Biochemist: The target is the RNA polymerase subunit Rpo4 from Thermoprotei: MSYEILEFHDVPAPIAKKLLEEFVSQISQRERIPDIIQSMLEYTKTISKCDSEKAEQLYTELKKMNLKEITIAMIINIRPKIVDELRTLLIFEDRIPDEEVLKEIIDLLDKYCPLET

The starting antibody Fv is: VH: DVQLQESGPSLVKPSQTLSLTCSVTGDSDSVPSWSWIRKFPGNRLEYMGYVSHSGKTYYNPSLKSRISITRDTSKNQYYLDLNSVTTEDTATYYCANGNLQYWGQGTLVTVSA VL: DIVLTQSPATLSVTPGNSVSLSCRASQSVSIELHWYQQKSHESPRLLIKYIAIRLSGIPSRFRGRGRGTRFRLSINSVETEDFGMYFCQQLKGNYYTFGGGTKLEIK

Backbone model:
């Protein structure tokens, strides 16, 4: 397992998509895109629930709440709708945040990763 | 589009408080936090701190006893207060959004007797 | 505390040649490694976010790469508008740091 694969696991899908798109743009001038890379790009597009620029801002804000990066990636990818769903994503945290903090996280999700309209 | 502009005095005397305002226009509701950064003579950048949309703050530990960052959401303004300044606080001061993608033009503040 | 060490401090280059700027972190950082350009009398400009993602409008001659503690910004065929200061920046937890910068100047 390469170091790059481990870092990719801790990256929210909308950001991983942008990294893959940049990689593709760099190689497509000189060679065709490998099938595995095309499949990874399609996968990250399919599971992304949040606009990439909003997800980047949200990622930064969630890091300020002292959450582990894997927890942040799960939150952005799964996009919990309510506090009880959010609690299920905290399995890697050493300490569960107070309910007020959990409500703030849901408010940030509602604002920056809005559910469909 | 988000636009930021710093304002405040360009000259401050030692031991006084440096007070700056960041005025934000455009889609400010889509920006979850606001940061202050300064650039010293000699091109060194220092992150100073932020205030979030909920009013939560973080301050660089090197400034923690001297810095205050506040906001007035009704005016879309964010404020920096830096107490007890010395000539070492002479710098160009910038406001920026939380992920440092959008920056103001910067304002030079000189601390001199 | 995470320290970002940029090298070289000054890089003199003839336009048309290619350069590579180094940013080394004192601890492993995740994806929050970003590159800024600052020209005289201007604000810092974000060039590359998340190690490698160029912002819209940034020429393809700019490329970011790296992982862990070692990161590089490459500029293929330097143009005269590229001269200025370059900073790397990281965020881990609440801790934001900038590198000391590399000045790119005409040889």
């Amino acid at each position: 397992m390469s170091y790059e694969i481990l870092e990719f696991h801790d990256v929210p899908a909308p950001i991983a998509k942008k990294l893959l798109e940049e990689f593709v743009s760099q190689i497509s001038q000189r060679e065709r895109i490998p099938d595995i890379i095309q499949s990874m790009l399609e996968y990250t597009k399919t599971i992304s629930k949040c606009d990439s620029e909003k997800a980047e801002q949200l990622y930064t804000e969630l890091k300020k709440m002292n959450l582990k990066e894997i927890t942040i990636a799960m939150i952005i990818n799964i996009r919990p709708k309510i506090v009880d769903e959010l609690r299920t994503l905290l399995i890697f945290e050493d300490r569960i945040p107070d309910e007020e903090v959990l409500k703030e996280i849901i408010d940030l999700l509602d604002k920056y990763c809005p559910l469909e309209t | 589009d988000v636009q930021l502009q710093e304002s405040g005095p360009s000259l401050v005397k030692p031991s006084q408080t440096l007070s700056l305002t960041c005025s934000v226009t455009g889609d400010s509701d889509s920006v979850p936090s606001w940061s202050w950064i300064r650039k010293f003579p000699g091109n060194r950048l220092e992150y100073m701190g932020y205030v979030s949309h909920s009013g939560k703050t973080y301050y660089n530990p090197s400034l923690k006893s001297r810095i205050s960052i506040t906001r007035d959401t009704s005016k879309n303004q964010y404020y920096l207060d830096l107490n007890s300044v010395t000539t070492e606080d002479t710098a160009t001061y910038y406001c920026a959004n939380g992920n440092l993608q959008y920056w103001g033009q910067g304002t030079l503040v000189t601390v001199s007797a | 505390d995470i320290v970002l060490t940029q090298s070289p401090a000054t890089l003199s280059v003839t336009p048309g040649n290619s350069v590579s700027l180094s940013c080394r972190a004192s601890q492993s950082v995740s994806i929050e490694l970003h590159w800024y350009q600052q020209k005289s009398h201007e604000s810092p400009r974000l060039l590359i976010k998340y190690i490698a993602i160029r912002l819209s409008g940034i020429p393809s001659r700019f490329r970011g790469r790296g992982r862990g503690t070692r990161f590089r910004l490459s500029i293929n065929s330097v143009e005269t508008e590229d001269f200025g200061m370059y900073f790397c920046q990281q965020l881990k937890g609440n801790y934001y740091t900038f590198g000391g910068g590399t000045k790119l100047e005409i040889k």

How does it sit?

Structural biologist: Across a mostly helical, highly charged surface. The light chain covers target V11, I15, L19 and Y59 and forms salt bridges to E22 and E56. The heavy chain reaches Q57, E61, E104 and Y112, and both meet at K64. H: and L: mark antibody residues, numbered sequentially along each chain; target residues have no prefix. All structures and outcomes here are predictions and may not reflect real binding.

Biochemist: With that design as the reference, take H:P32→Y, H:S33→I and L:L91→R. The proline rests on Q57, E61 and Y112, the serine hydrogen-bonds to E61 and K64, and the leucine contacts T60 and K63. Does this reduce binding?

Structural biologist: Yes, predicted binding falls sharply, with no reliable placement. Isoleucine cannot make serine's side-chain hydrogen bonds, and arginine may repel K63.

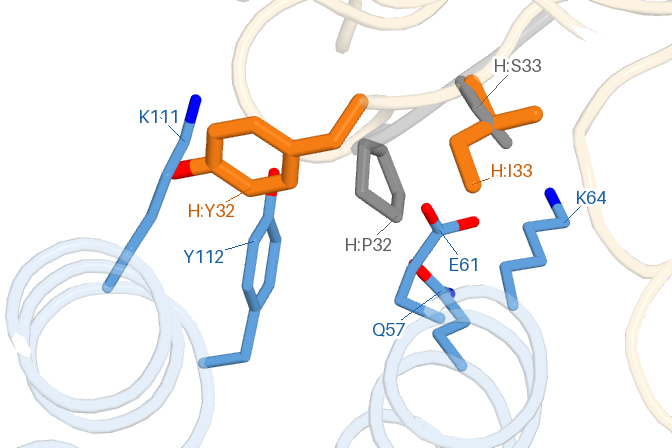
H:P32→Y and H:S33→I near target E61, K64 and Y112, with old side chains gray, new ones orange and target residues blue. In every panel, a dashed line is a polar contact in that particular model; a bond that most other predictions lack is treated as absent in the text.

Biochemist: H:V31 grazes Q57 and Y112, H:N99 lies against T60, L:G93 brushes K63, and L:Y96 hydrogen-bonds to K64. After H:V31→A, H:N99→Y, L:G93→D and L:Y96→I, how well does it bind?

Structural biologist: Probably far less well. Its position is uncertain, but losing the tyrosine's bond to K64 could contribute.

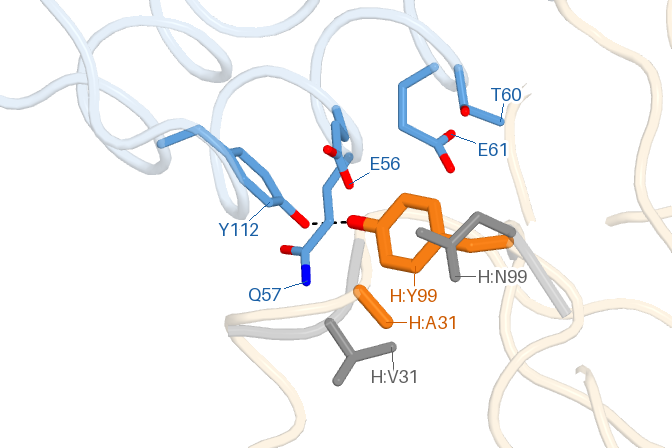
H:N99→Y and H:V31→A near target Q57, T60 and Y112.

Biochemist: H:S30 skims K54, Q57 and Y112. Is H:S30→R a downgrade when combined with H:S33→K, L:L91→G and L:G93→S, around E61, K63 and K64?

Structural biologist: Yes, a large predicted downgrade, without a dependable pose. The added positive charges may suit K54 and K64 poorly, and glycine removes the leucine's packing on T60.

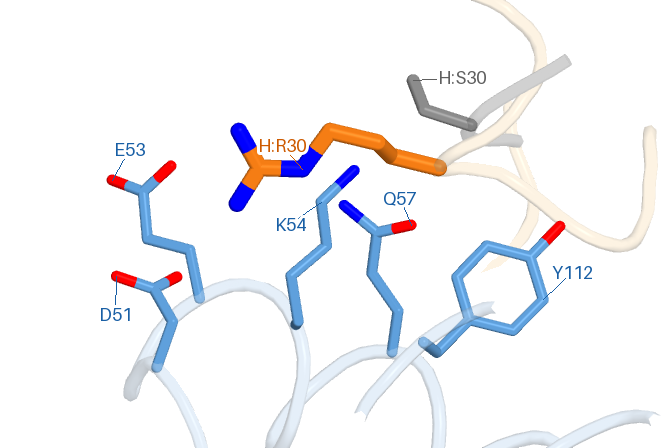
H:S30→R near target K54, Q57 and Y112.

Biochemist: L:I31 nestles against V11, I15 and Y59, and L:I53 against K18 and L19. Does L:I31→R with L:I53→W, plus H:N99→Q by T60 and L:G93→E by K63, outperform the reference?

Structural biologist: No, it is predicted to underperform badly and finds no clear seat. Burying arginine's charge on a hydrophobic patch is one plausible cost.

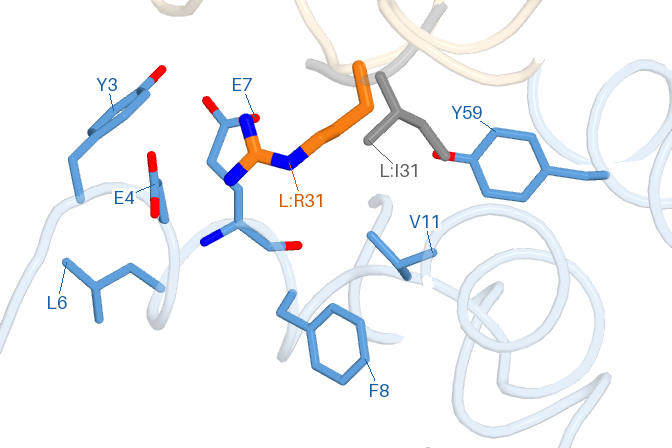
L:I31→R near target E7, V11 and Y59.

Biochemist: L:N94 leans on K64, while L:V29 has no lasting contact. Do L:N94→D and L:V29→P, with H:N99→P by T60 and L:G93→V by K63, strengthen binding?

Structural biologist: No, modelled binding gets much weaker, and the pose is unresolved. Prolines restrict the backbone and might distort both loops, outweighing any attraction between aspartate and K64.

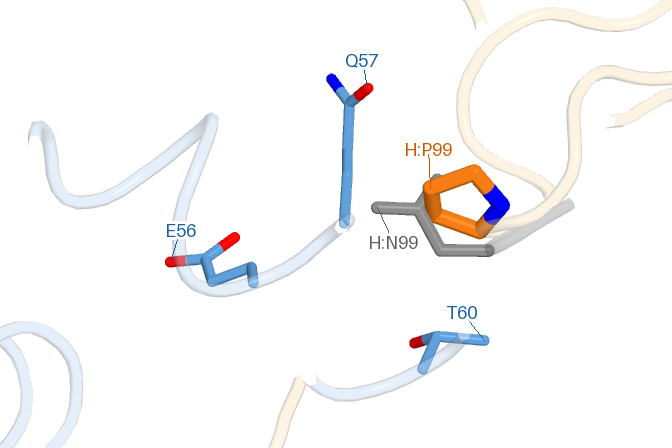
H:N99→P near target E56, Q57 and T60.

Biochemist: L:E32 sits against Y59 and K63. What happens with L:E32→Y, plus H:S30→T, H:V31→I and H:P32→D in the loop facing Q57 and Y112?

Structural biologist: Binding likely drops steeply, with no trustworthy arrangement. The mutant removes a negative charge beside K63 and adds one beside E61; either could hurt.

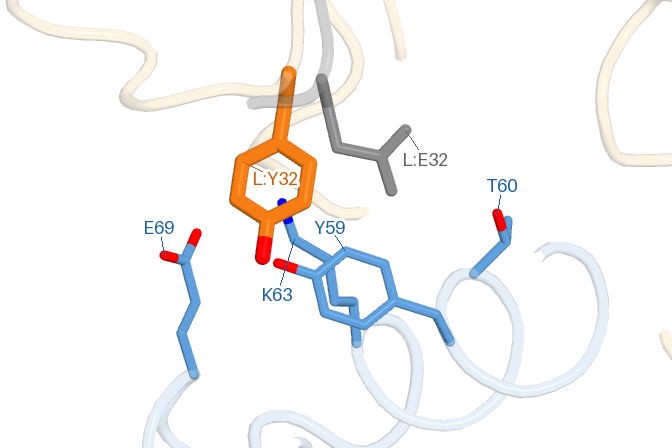
L:E32→Y near target Y59, T60 and K63.

Biochemist: H:Y50 lies on K64, L:Y50 covers I15 and E56, and H:G98 just reaches T60, E61 and K64. Do H:Y50→S, L:Y50→R and H:G98→K, with L:G93→W by K63, reduce binding?

Structural biologist: Yes, greatly, in the prediction. No convincing complex emerges, perhaps because both aromatic packing surfaces disappear.

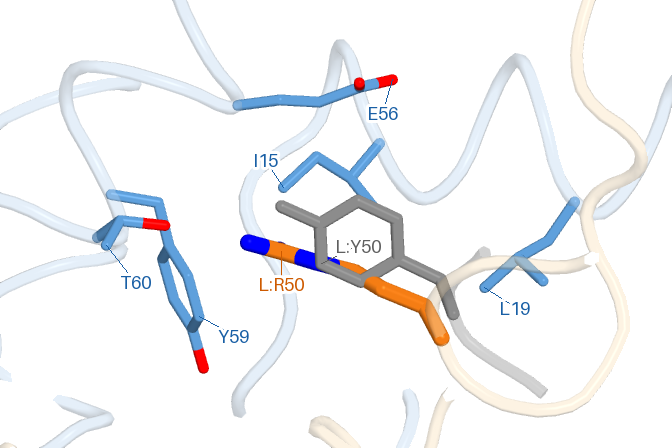
L:Y50→R near target I15, E56 and Y59.

Biochemist: Take L:Y50→G at I15 and E56, L:I53→L at K18 and L19, L:Y96→L at K64, and H:S30→N near Q57. How well does that bind?

Structural biologist: Probably much less well, with no settled pose. Glycine presumably leaves a gap where the ring was, and leucine cannot replace the hydrogen bond to K64.

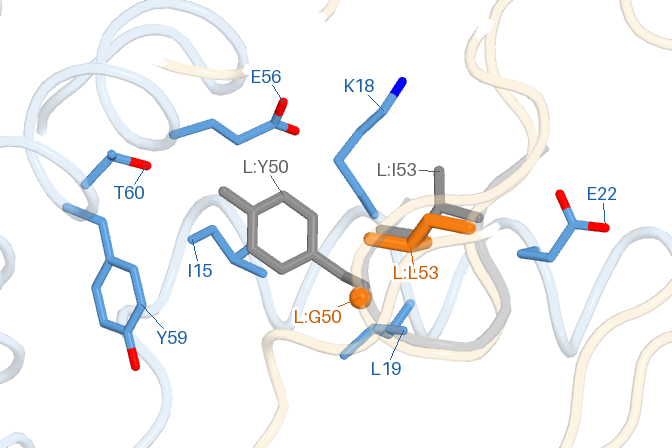
L:I53→L and L:Y50→G near target I15, K18, L19 and E56.

Biochemist: L:S30 hydrogen-bonds to E69. Should L:S30→T, with L:Y50→F at I15 and E56 and H:G98→D beside T60, E61 and K64, count as a downgrade?

Structural biologist: No, it is a predicted upgrade and becomes the reference. L:F50 packs against E56 and Y59, L:T30 against K63 and E69, and L:E32 gains packing and a hydrogen bond with T60. Closer light-chain packing may compensate for H:D98 approaching the like-charged E61 and for lost contacts from H:S33 to E61, H:S54 to E104 and H:N99 to T60. No substitution can be credited individually.

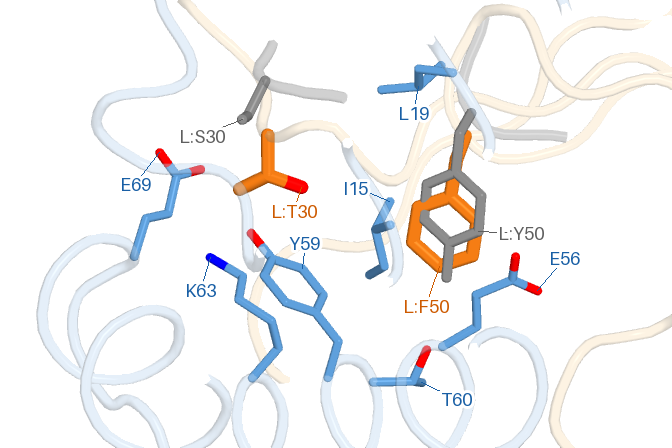
L:Y50→F and L:S30→T near target E56, Y59, K63 and E69.

Biochemist: In this reference, framework residue L:K49 forms salt bridges with E53 and E56, H:D29 grazes K111, and L:Y95 has no stable contact. Does L:K49→T with H:D29→I and L:Y95→L outperform it?

Structural biologist: No, it underperforms heavily in the prediction, leaving its placement unclear. Threonine cannot form salt bridges, but that alone need not explain the result.

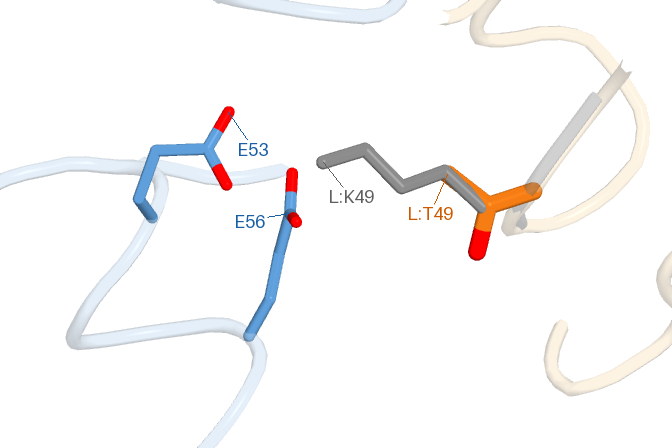
L:K49→T near target E53 and E56.

Biochemist: Suppose L:K49→T, at those glutamates, comes with H:S30→D, which changes a light contact with K54, Q57, K111 and Y112, and L:L55→I, where there is no steady contact. Does binding strengthen?

Structural biologist: No, computed binding gets far weaker, with no firm pose. The old contacts cannot tell us which change matters.

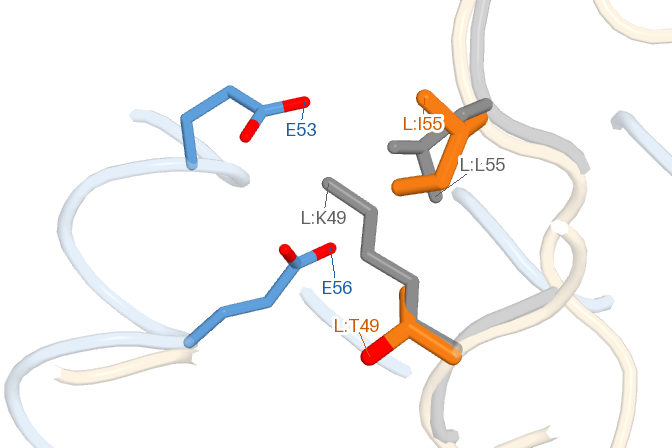
L:K49→T and L:L55→I, with target E53 and E56.

Biochemist: L:I31, L:E32 and L:F50 surround Y59, with L:E32 also bonded to T60, and L:N94 touches K64. What happens with L:I31→F, L:E32→R, L:F50→L and L:N94→Y?

Structural biologist: Binding likely falls a long way, and the orientation is uncertain. Reshaping three neighbors of Y59 may spoil their fit.

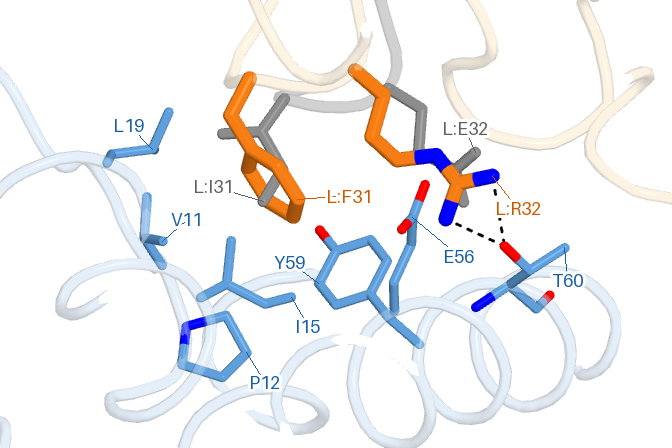
L:I31→F and L:E32→R near target V11, I15, Y59 and T60.

Biochemist: Do L:E32→V and L:F50→K, both against Y59, reduce binding alongside L:G93→V and L:N94→Y near K64?

Structural biologist: Yes, the predicted loss is large, with no credible pose. Valine cannot keep the side-chain bond to T60, and lysine may replace the ring poorly despite nearby E56.

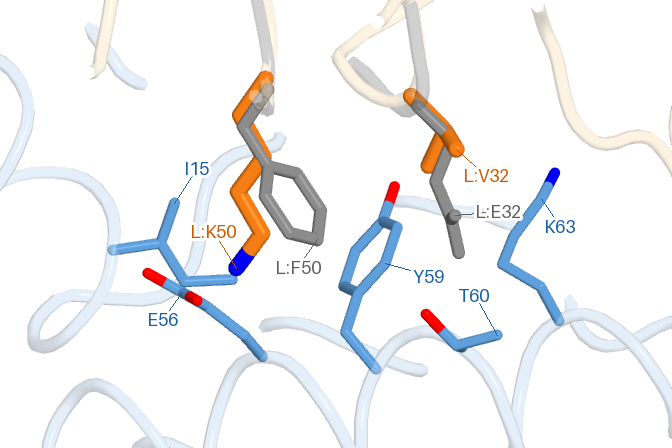
L:F50→K and L:E32→V near target E56, Y59 and T60.

Biochemist: Consider H:Y50→D on K64, H:D98→E beside E61, L:I31→K on the V11 patch, and L:G93→V at the edge of K63, K64 and N66. How well does it bind?

Structural biologist: Probably far less well, without a well-defined complex. Charges replace two packing side chains, which may cost more than any new pairing returns.

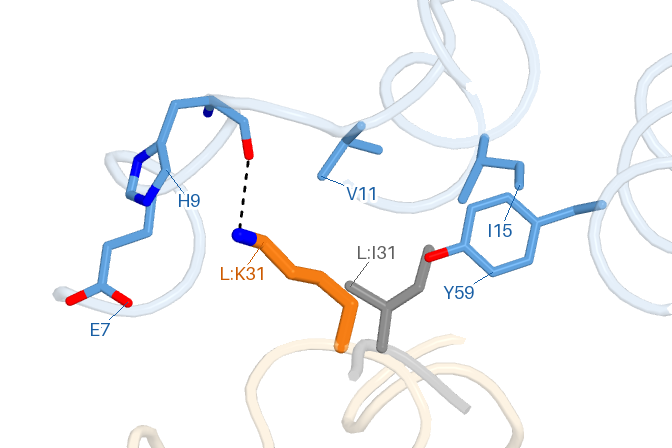
L:I31→K near target V11, I15 and Y59.

Biochemist: Take H:D29→I near K111 and L:K49→T at E53 and E56, with L:L55→I and L:Y95→L, neither position steadily touching the target. Is that a downgrade?

Structural biologist: No, it is a predicted upgrade and becomes the reference. L:T49 hydrogen-bonds to E56, while the other three make no steady contact. H:D27 gains a salt bridge to K111, and H:V31 and H:P32 pack against it, although H:P32 leaves E61 and L:E32 loses its packing on T60.

Adding L:L55→I is all that separates this from an earlier, much poorer mutant, yet it also appears in the poor H:S30→D combination. Its effect seems indirect and dependent on context; the contacts do not explain it.

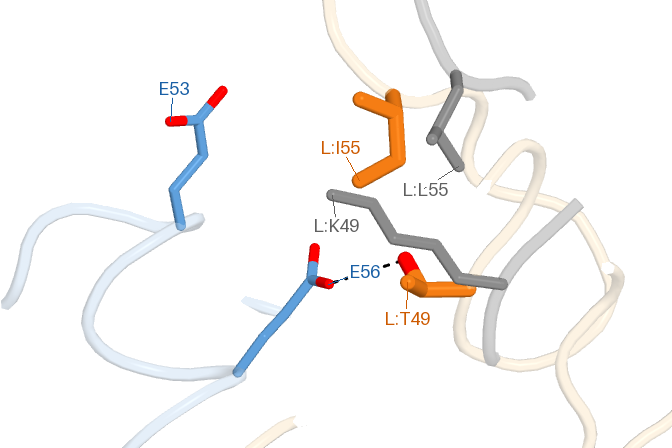
L:K49→T and L:L55→I, shown with target E53 and E56.

Biochemist: Which design is best overall?

Structural biologist: That one, carrying H:D29→I, H:G98→D, L:S30→T, L:K49→T, L:Y50→F, L:L55→I and L:Y95→L. It is predicted to bind far better than the start, though its interface is only moderately certain.

Its sequence is: VH: DVQLQESGPSLVKPSQTLSLTCSVTGDSISVPSWSWIRKFPGNRLEYMGYVSHSGKTYYNPSLKSRISITRDTSKNQYYLDLNSVTTEDTATYYCANDNLQYWGQGTLVTVSA VL: DIVLTQSPATLSVTPGNSVSLSCRASQSVTIELHWYQQKSHESPRLLITFIAIRISGIPSRFRGRGRGTRFRLSINSVETEDFGMYFCQQLKGNLYTFGGGTKLEIK

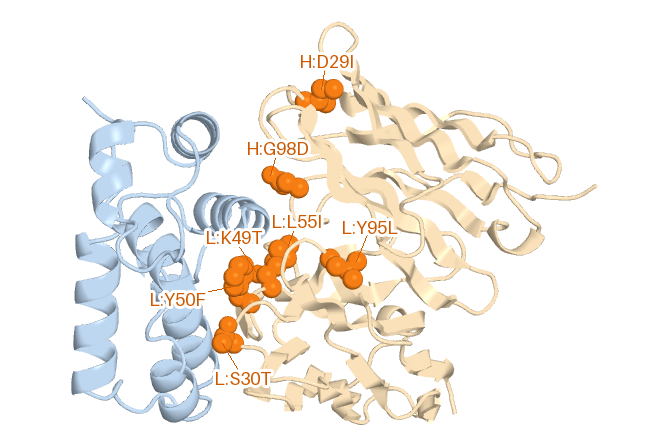
The whole final complex, with the target pale blue, the binder pale orange and side chains differing from the start as orange spheres.

Biochemist: What does this target want from a binder?

Structural biologist: The predictions favor hydrophobic packing bordered by polar partners. L:I31 and the aromatic L:F50 cover V11, I15 and Y59, with L:E32 alongside Y59 and K63 and L:I53 on K18 and L19. K64 is held by the rings of H:Y50 and L:Y96 and by hydrogen bonds from L:Y96 and H:S33. Small hydroxyl side chains at L:T30, L:T49 and H:S54 meet E69, E56 and E104. H:D98 bonds to Q57 and Y112 despite neighboring E61. Salt bridges join H:D27 to K111, L:R54 to E22 and L:R67 to E7.

The predictions discourage charge at L:I31, losing the ring at L:F50, H:Y50 or L:Y96, and replacing H:S33, L:E32 or L:G93, where glycine may allow a tight turn. Every mutant combines several substitutions, so these are tendencies rather than rules for single positions.